The residue to watch on this target is a glutamate in the loop that follows its last strand: it is negatively charged, and it sits where both chains of the antibody can reach it. The target is a bacterial DUF2442 domain-containing protein, and the binder is an antibody Fv with a heavy and a light chain.

Target sequence: MRIAELHPQPDWVLSIVSEDGRVGRFDVTPYLEYEAFEELRDHGEFIKVINGGYFVEWECGADLSADTIEAQWKVVGKAEQQNTV
Starting design, heavy and light chains: VH: EVQLVESGGALVQPGRSLRLSCAASGFSFSVYAMHWVRQAPGKGLEWVSGINNDGSKTGYADSVKGRFTISRDNAKNSLYLQVNSLRAEDTALYYCVKGGPYVPDESISFLYTDYWGQGTLVTVSS VL: DIVMTQFPLSLPVTPGEPASISCRSSQSLLDSDGYNYLDWYLQKPGQSPQLLIYLASFRASGVPDRFSGSGSGTDFTLKISRVEAEDVGVYYCMQSLTRRTFGQGTRLEIK

Residues are numbered sequentially along each chain. The structures are computed, and every effect reported here rests on a structure prediction model's score of the interface; nothing is measured.

The glutamate is target E80. In the starting design, light R100 forms a salt bridge with it, and heavy H35 and Y102 hydrogen-bond to it. Just before it runs the strand V76 to A79, where Y102 pairs backbone to backbone with target K78. Around this centre, heavy S28 and Y32 meet target E5, V103 rests against target V23 and V76, and F110 and L111 lie against target H7.

## Trial 1: heavy position 59

The mutation is G to Y at position 59, in CDR-H2 of the heavy chain. G59 has only a slight contact with target V85.

G to Y at position 59 is likely a setback, by the model's prediction, so the starting design remains the best design so far. The model cannot place Y59 with confidence. A plausible reason is size: a large aromatic ring replaces a residue with no side chain, and finds no settled place.

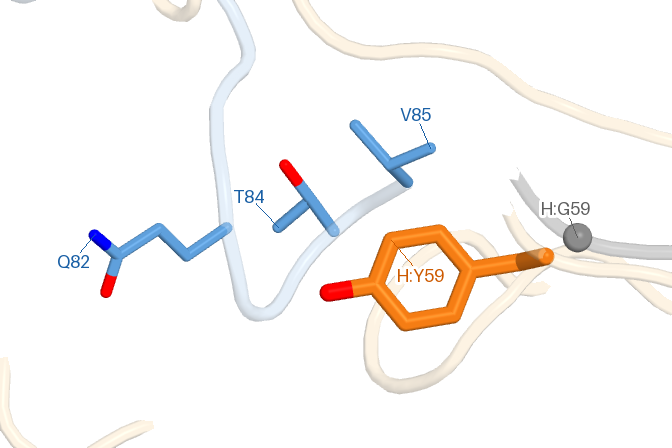
G to Y at heavy position 59, with target residues Q82, T84 and V85; the old residue is gray, the new one orange and the target blue. Only one of the repeated predictions is pictured each time, with dashes for its possible hydrogen bonds; the description keeps to bonds found in a majority of the models.

## Trial 2: heavy position 58

Next door in CDR-H2, the mutation is T to E at heavy position 58. T58 also makes only slight contact with target V85.

If E replaces T at position 58, the target is predicted to find the binder an unchanged partner. The mutation is not kept. E58 has no lasting contact with the target, so probably little is lost and little gained: a negative charge has no obvious use beside a valine.

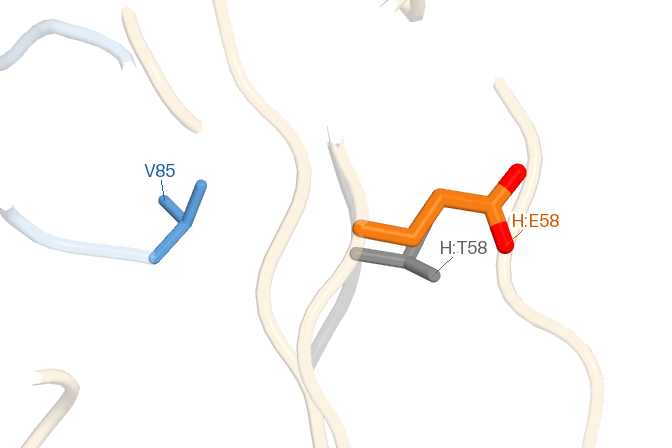
T to E at heavy position 58, near target residue V85.

## Trial 3: heavy position 104

The mutation is P to Y at heavy position 104, in CDR-H3. P104 just grazes target V76.

The predicted binding outcome for P to Y at position 104, with the best design so far as the point of comparison, is a gain, and the mutation is carried forward. Y104 pairs backbone to backbone with target V76 and lies against V76 and G77, while neighbouring V103 gives up its contact with V76. The likely reason is that the larger aromatic side chain covers more of the strand, with a backbone hydrogen bond alongside.

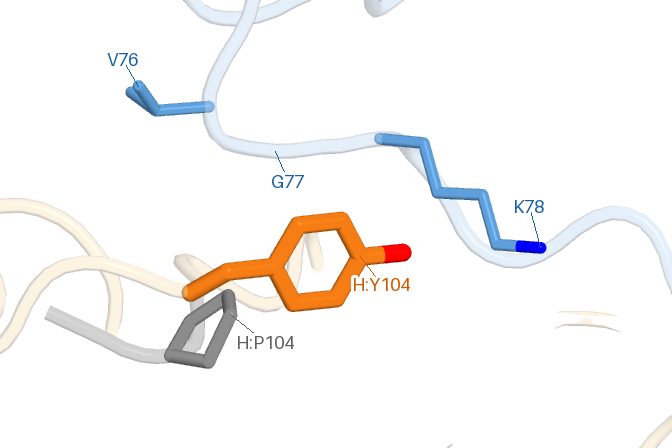
P to Y at heavy position 104, with target residues V76, G77 and K78.

## Trial 4: heavy positions 28, 31, 52 and 101

Four heavy-chain mutations come together: S to V at position 28 and V to R at 31 in CDR-H1, N to M at 52 in CDR-H2, and P to Y at 101 in CDR-H3. S28 touches target A4 and E5 and hydrogen-bonds to E5 through its own backbone. V31 and N52 make slight contacts, and P101 rests on target V23.

Compared with the best design so far, this set is predicted to produce looser binding, and it is dropped. R31 gains a salt bridge with target E19, M52 reaches Q81, Q82 and V85, and Y101 spreads over V17, V23, K78 and A79. But V28 loses its hold on A4 and E5, and Y32 its contact with E5. Those losses may outweigh the gains, though the set cannot be split into individual effects.

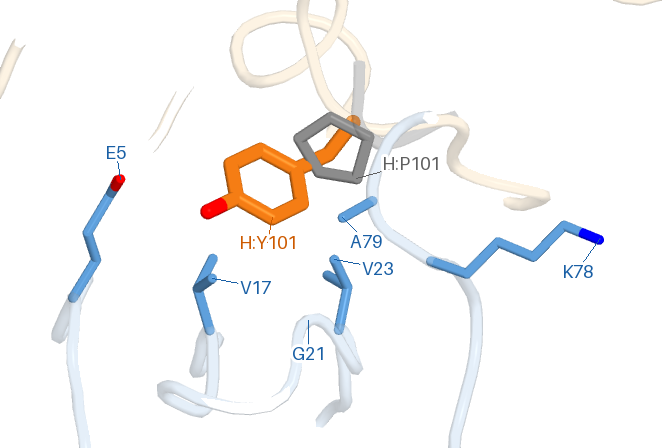
P to Y at heavy position 101, with target residues E5, V17, G21, V23, K78 and A79.

## Trial 5: light position 99

The mutation is R to P at position 99 of the light chain, in CDR-L3, beside R100. R99 hydrogen-bonds to target T84 through its backbone.

Grafting R to P at light position 99 onto the best design so far is predicted to improve its hold on the target, and the mutation is kept. P99 itself only skims T84 and V85. The new contacts are on the heavy chain: V31 makes a backbone hydrogen bond to target Q81, A33 touches Q81, and N52 touches Q82. Perhaps the rigid proline lets the two chains settle better, but the contacts do not prove it.

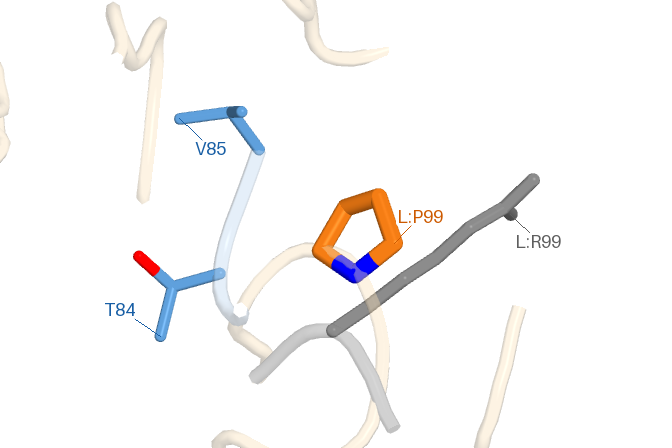
R to P at light position 99, with target residues T84 and V85.

## Trial 6: heavy position 101

The mutation is P to L at heavy position 101, now on its own. P101 lightly touches target V23, K78 and A79.

In the presence of P to L at position 101, binding to the target appears strongly diminished in the prediction, and P101 stays. L101 does gain greasy contact with V17, V23 and A79. Elsewhere, A33 loses its backbone pairing with target E80, Y32 its contact with A79, and H35 its contact with T84. The extra bulk may push the surrounding loops out of place.

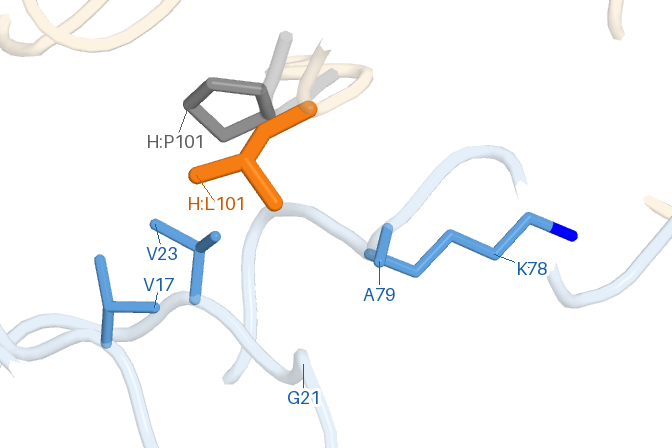
P to L at heavy position 101, with target residues V17, G21, V23, K78 and A79.

## Trial 7: heavy position 27

The mutation is F to M at heavy position 27, in CDR-H1. F27 only brushes target E5.

F to M at position 27 is likely a setback, according to the model, and is not carried forward. M27 brushes E5 just as F27 does, so the direct contact explains nothing. The differences lie further along: V31 loses its hydrogen bond to Q81 and A33 its pairing with E80. F27 may matter mainly as an aromatic support for CDR-H1.

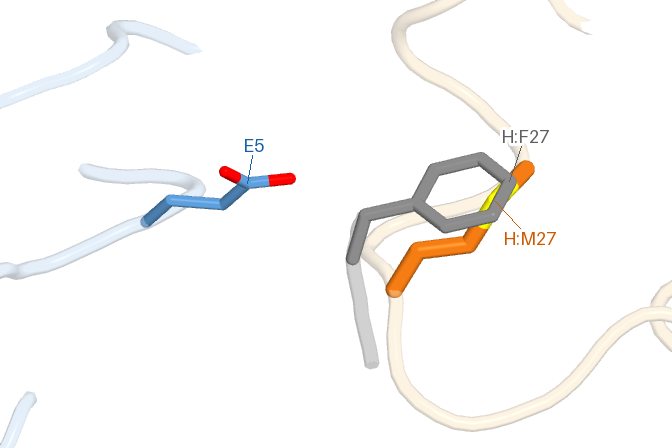
F to M at heavy position 27, near target residue E5.

## Trial 8: heavy positions 28, 51, 53 and 100

Four heavy-chain mutations arrive together: S to R at 28, I to N at 51, N to H at 53 and G to L at 100. S28 holds target A4 and E5 as before, I51 barely meets V85, N53 pairs backbone to backbone with Q81, and G100 is only just in touch with E80.

If this set is engineered into the binder, the target is predicted to find it a much looser partner. The best design so far stands. R28 gains a salt bridge with target E19 but sits near target R2, a like charge. L100 gains backbone hydrogen bonds with E80, whereas H53 loses Q81 altogether. That last loss is a reasonable suspect, but no single mutation can be blamed.

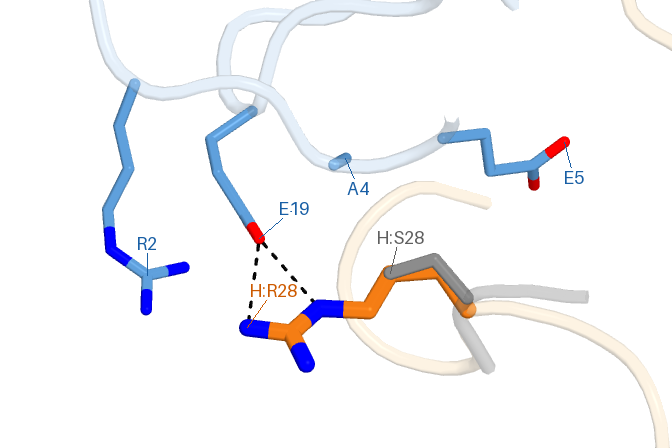
S to R at heavy position 28, with target residues R2, A4, E5 and E19.

## Trial 9: heavy position 35

The mutation is H to Y at heavy position 35, in CDR-H1. H35 hydrogen-bonds to target E80 and rests against T84.

The predicted binding outcome for H to Y at position 35, set against the best design so far, is a large loss, and H35 is retained. Y35 keeps the hydrogen bond to E80 and the contact with T84. What goes is around it: N53 loses its backbone pairing with Q81, N52 its contact with Q82, and A33 its contact with E80. The likely culprit is the larger ring crowding its neighbours.

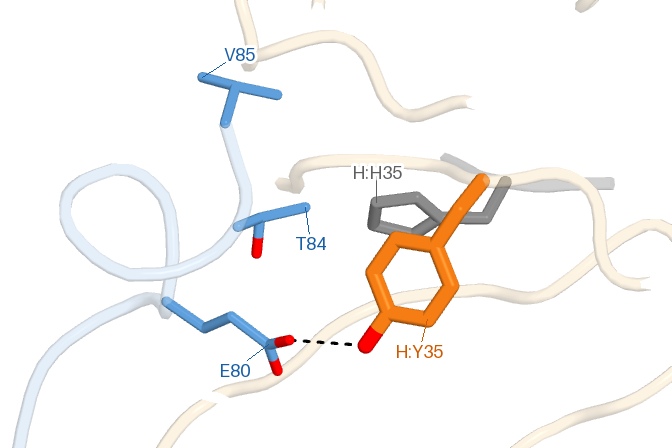
H to Y at heavy position 35, with target residues E80, T84 and V85.

## Trial 10: heavy position 57

The mutation is K to R at heavy position 57, in CDR-H2. K57 has a slight contact with target V85.

K to R at position 57, compared with the best design so far, is predicted to produce equivalent binding, and K57 stays. R57 lightly touches Q82 and V85. Both side chains are long and positively charged, which probably explains the small effect.

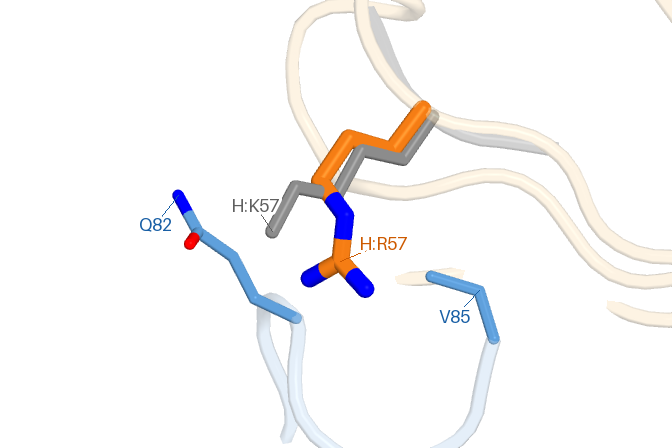
K to R at heavy position 57, with target residues Q82 and V85.

## Trial 11: heavy position 101

The mutation is P to I at heavy position 101. P101 still touches target V23, K78 and A79 only lightly.

Grafting P to I at position 101 onto the best design so far is predicted to loosen its hold on the target, so P101 remains. I101 makes fuller contact with V17, V23, K78 and A79, yet Y32, A33 and H35 lose the same contacts as with leucine in trial 6. Again, added bulk seems to disturb the neighbours.

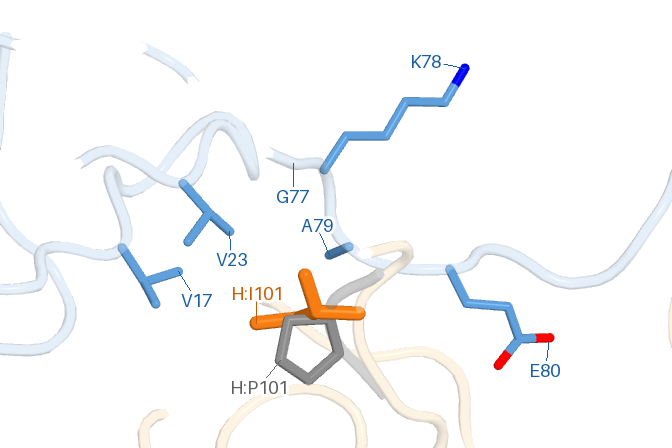
P to I at heavy position 101, with target residues V17, V23, G77, K78, A79 and E80.

## Trial 12: heavy position 104

The mutation is Y to D at heavy position 104. Y104 pairs backbone to backbone with target V76 and covers V76 and G77.

In the presence of Y to D at position 104, binding appears greatly diminished in the prediction, and Y104 stays. D104 keeps the backbone pairing but loses the side-chain cover. Nearby D105 gains a salt bridge with target R25, while V31 and A33 lose backbone hydrogen bonds to Q81 and E80. A small charged group probably suits this strand poorly.

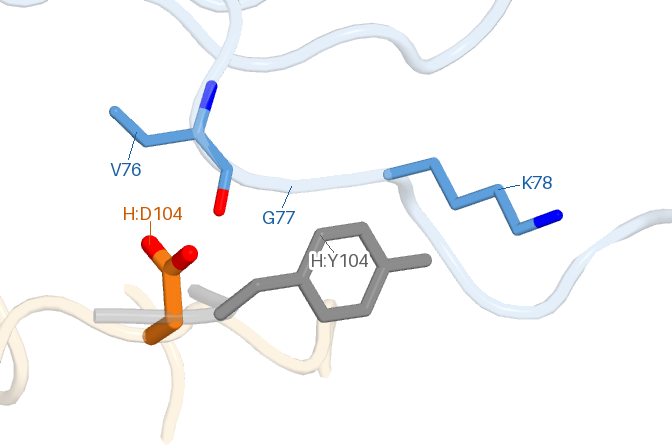
Y to D at heavy position 104, with target residues V76, G77 and K78.

## Trial 13: heavy positions 50, 101, 111 and 112

Four heavy-chain mutations come together: G to S at 50, P to L at 101, L to P at 111 and Y to T at 112. G50 and P101 make slight contacts, L111 rests on target H7, and Y112 has no lasting contact.

This set is likely an improvement, by prediction, and all four mutations are carried forward. L101 now rests on V23, P111 still covers H7, T112 grazes E5 and H7, and F110 reaches V17. Leucine at 101 fares badly alone in trial 6, so its partners presumably change its setting; which of them matters is unknown.

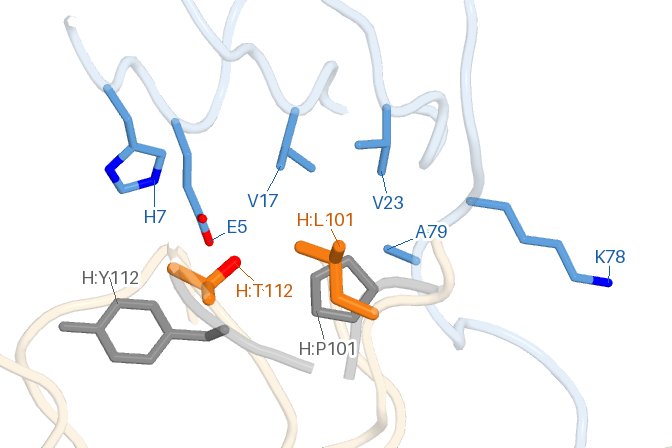
P to L at heavy position 101 and Y to T at heavy position 112, with target residues E5, H7, V17, V23, K78 and A79.

## Trial 14: heavy positions 28, 31, 51 and 58

The heavy-chain mutations are S to P at 28, V to I at 31, I to F at 51 and T to A at 58. S28 and V31 make backbone hydrogen bonds to target E5 and Q81 respectively; I51 and T58 contribute little.

If this set is engineered into the binder, the target is predicted to find it a looser partner, and it is set aside. P28 still touches A4 and E5, and I31 turns to A4 and E19, but both backbone hydrogen bonds vanish. Their loss is a likely reason, though the four effects remain tangled.

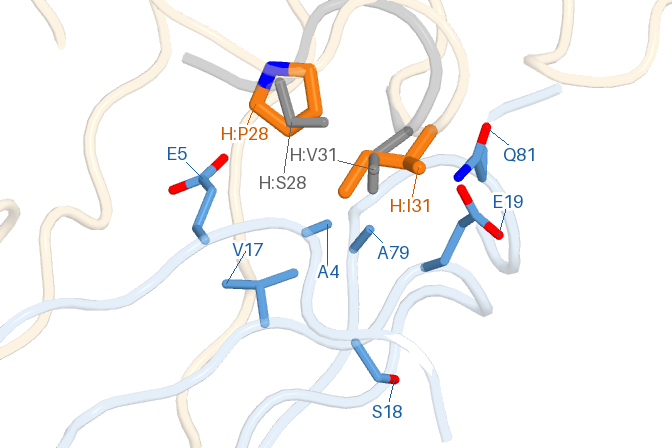
V to I at heavy position 31 and S to P at heavy position 28, with target residues A4, E5, V17, S18, E19, A79 and Q81.

## Trial 15: heavy position 102

The mutation is Y to H at heavy position 102, in CDR-H3. Y102 pairs backbone to backbone with target K78 and rests against K78 and E80.

The predicted binding outcome for Y to H at position 102, with the best design so far as the point of comparison, is a wash, and Y102 stays. H102 keeps the backbone pairing but loses the side-chain contacts. Perhaps the backbone does most of the work here.

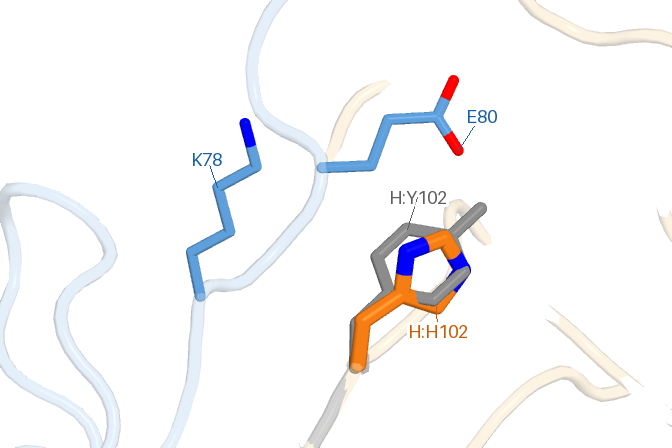
Y to H at heavy position 102, with target residues K78 and E80.

## Trial 16: heavy position 31

The mutation is V to H at heavy position 31. V31 makes a backbone hydrogen bond to target Q81.

V to H at position 31, compared with the best design so far, is predicted to produce much looser binding, and it is rejected. H31 gains a hydrogen bond to E19 and contact with A4, but loses the bond to Q81; S28 also lets go of A4, and L101 of V23. A polar link to E19 apparently does not repay those losses.

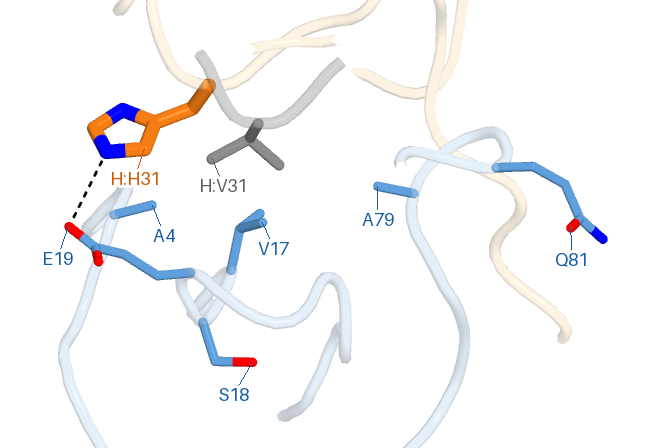
V to H at heavy position 31, with target residues A4, V17, S18, E19, A79 and Q81.

## What this target wants from a binder

The best design overall is the one from trial 13, predicted to be far better than the start. It carries heavy Y104, S50, L101, P111 and T112, and light P99.

Final design, heavy and light chains: VH: EVQLVESGGALVQPGRSLRLSCAASGFSFSVYAMHWVRQAPGKGLEWVSSINNDGSKTGYADSVKGRFTISRDNAKNSLYLQVNSLRAEDTALYYCVKGGLYVYDESISFPTTDYWGQGTLVTVSS VL: DIVMTQFPLSLPVTPGEPASISCRSSQSLLDSDGYNYLDWYLQKPGQSPQLLIYLASFRASGVPDRFSGSGSGTDFTLKISRVEAEDVGVYYCMQSLTPRTFGQGTRLEIK

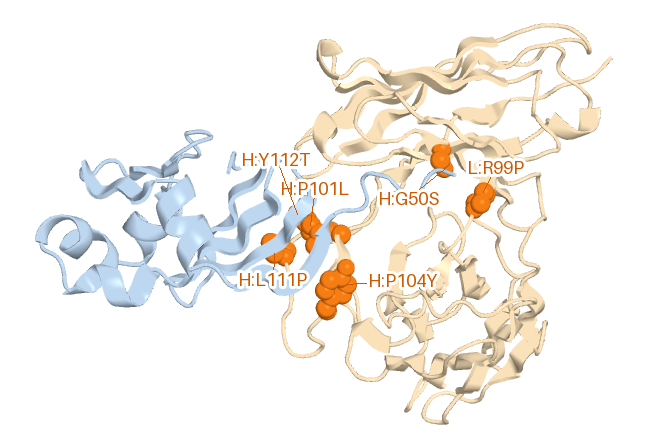
The whole final complex, with the target pale blue, the binder pale orange and the side chains that differ from the start shown as orange spheres.

The predictions favor a CDR-H3 that runs along the target strand V76 to A79, pairing through its backbone. At heavy 104 they favor a large aromatic side chain over proline or aspartate. At 102 the backbone pairing persists with either tyrosine or histidine, and the side chain looks negotiable.

Around E80, keep hydrogen-bonding and positive groups: heavy H35 and light R100 both serve in the final model. Tyrosine at 35 can still bond to E80, yet it is predicted to cost a great deal, so size matters as well as polarity. Light R100 itself is never varied.

In CDR-H1, valine at 31 is favored, with its backbone bonded to Q81. Histidine is the only replacement tested alone; arginine and isoleucine also accompany losses, but in mixed sets. Serine at 28 looks worth keeping for its backbone bond to E5, with the same caution. Be wary of chasing E19: the mutations that reach for it here all come with weaker predicted binding.

Heavy 101 depends on context. Leucine or isoleucine alone is unfavorable, but leucine is accepted alongside the changes at 50, 111 and 112. At the rim of CDR-H2, avoid tyrosine at 59, and expect little from glutamate at 58 or arginine at 57. The broad lesson is to judge a new contact by what its neighbours lose.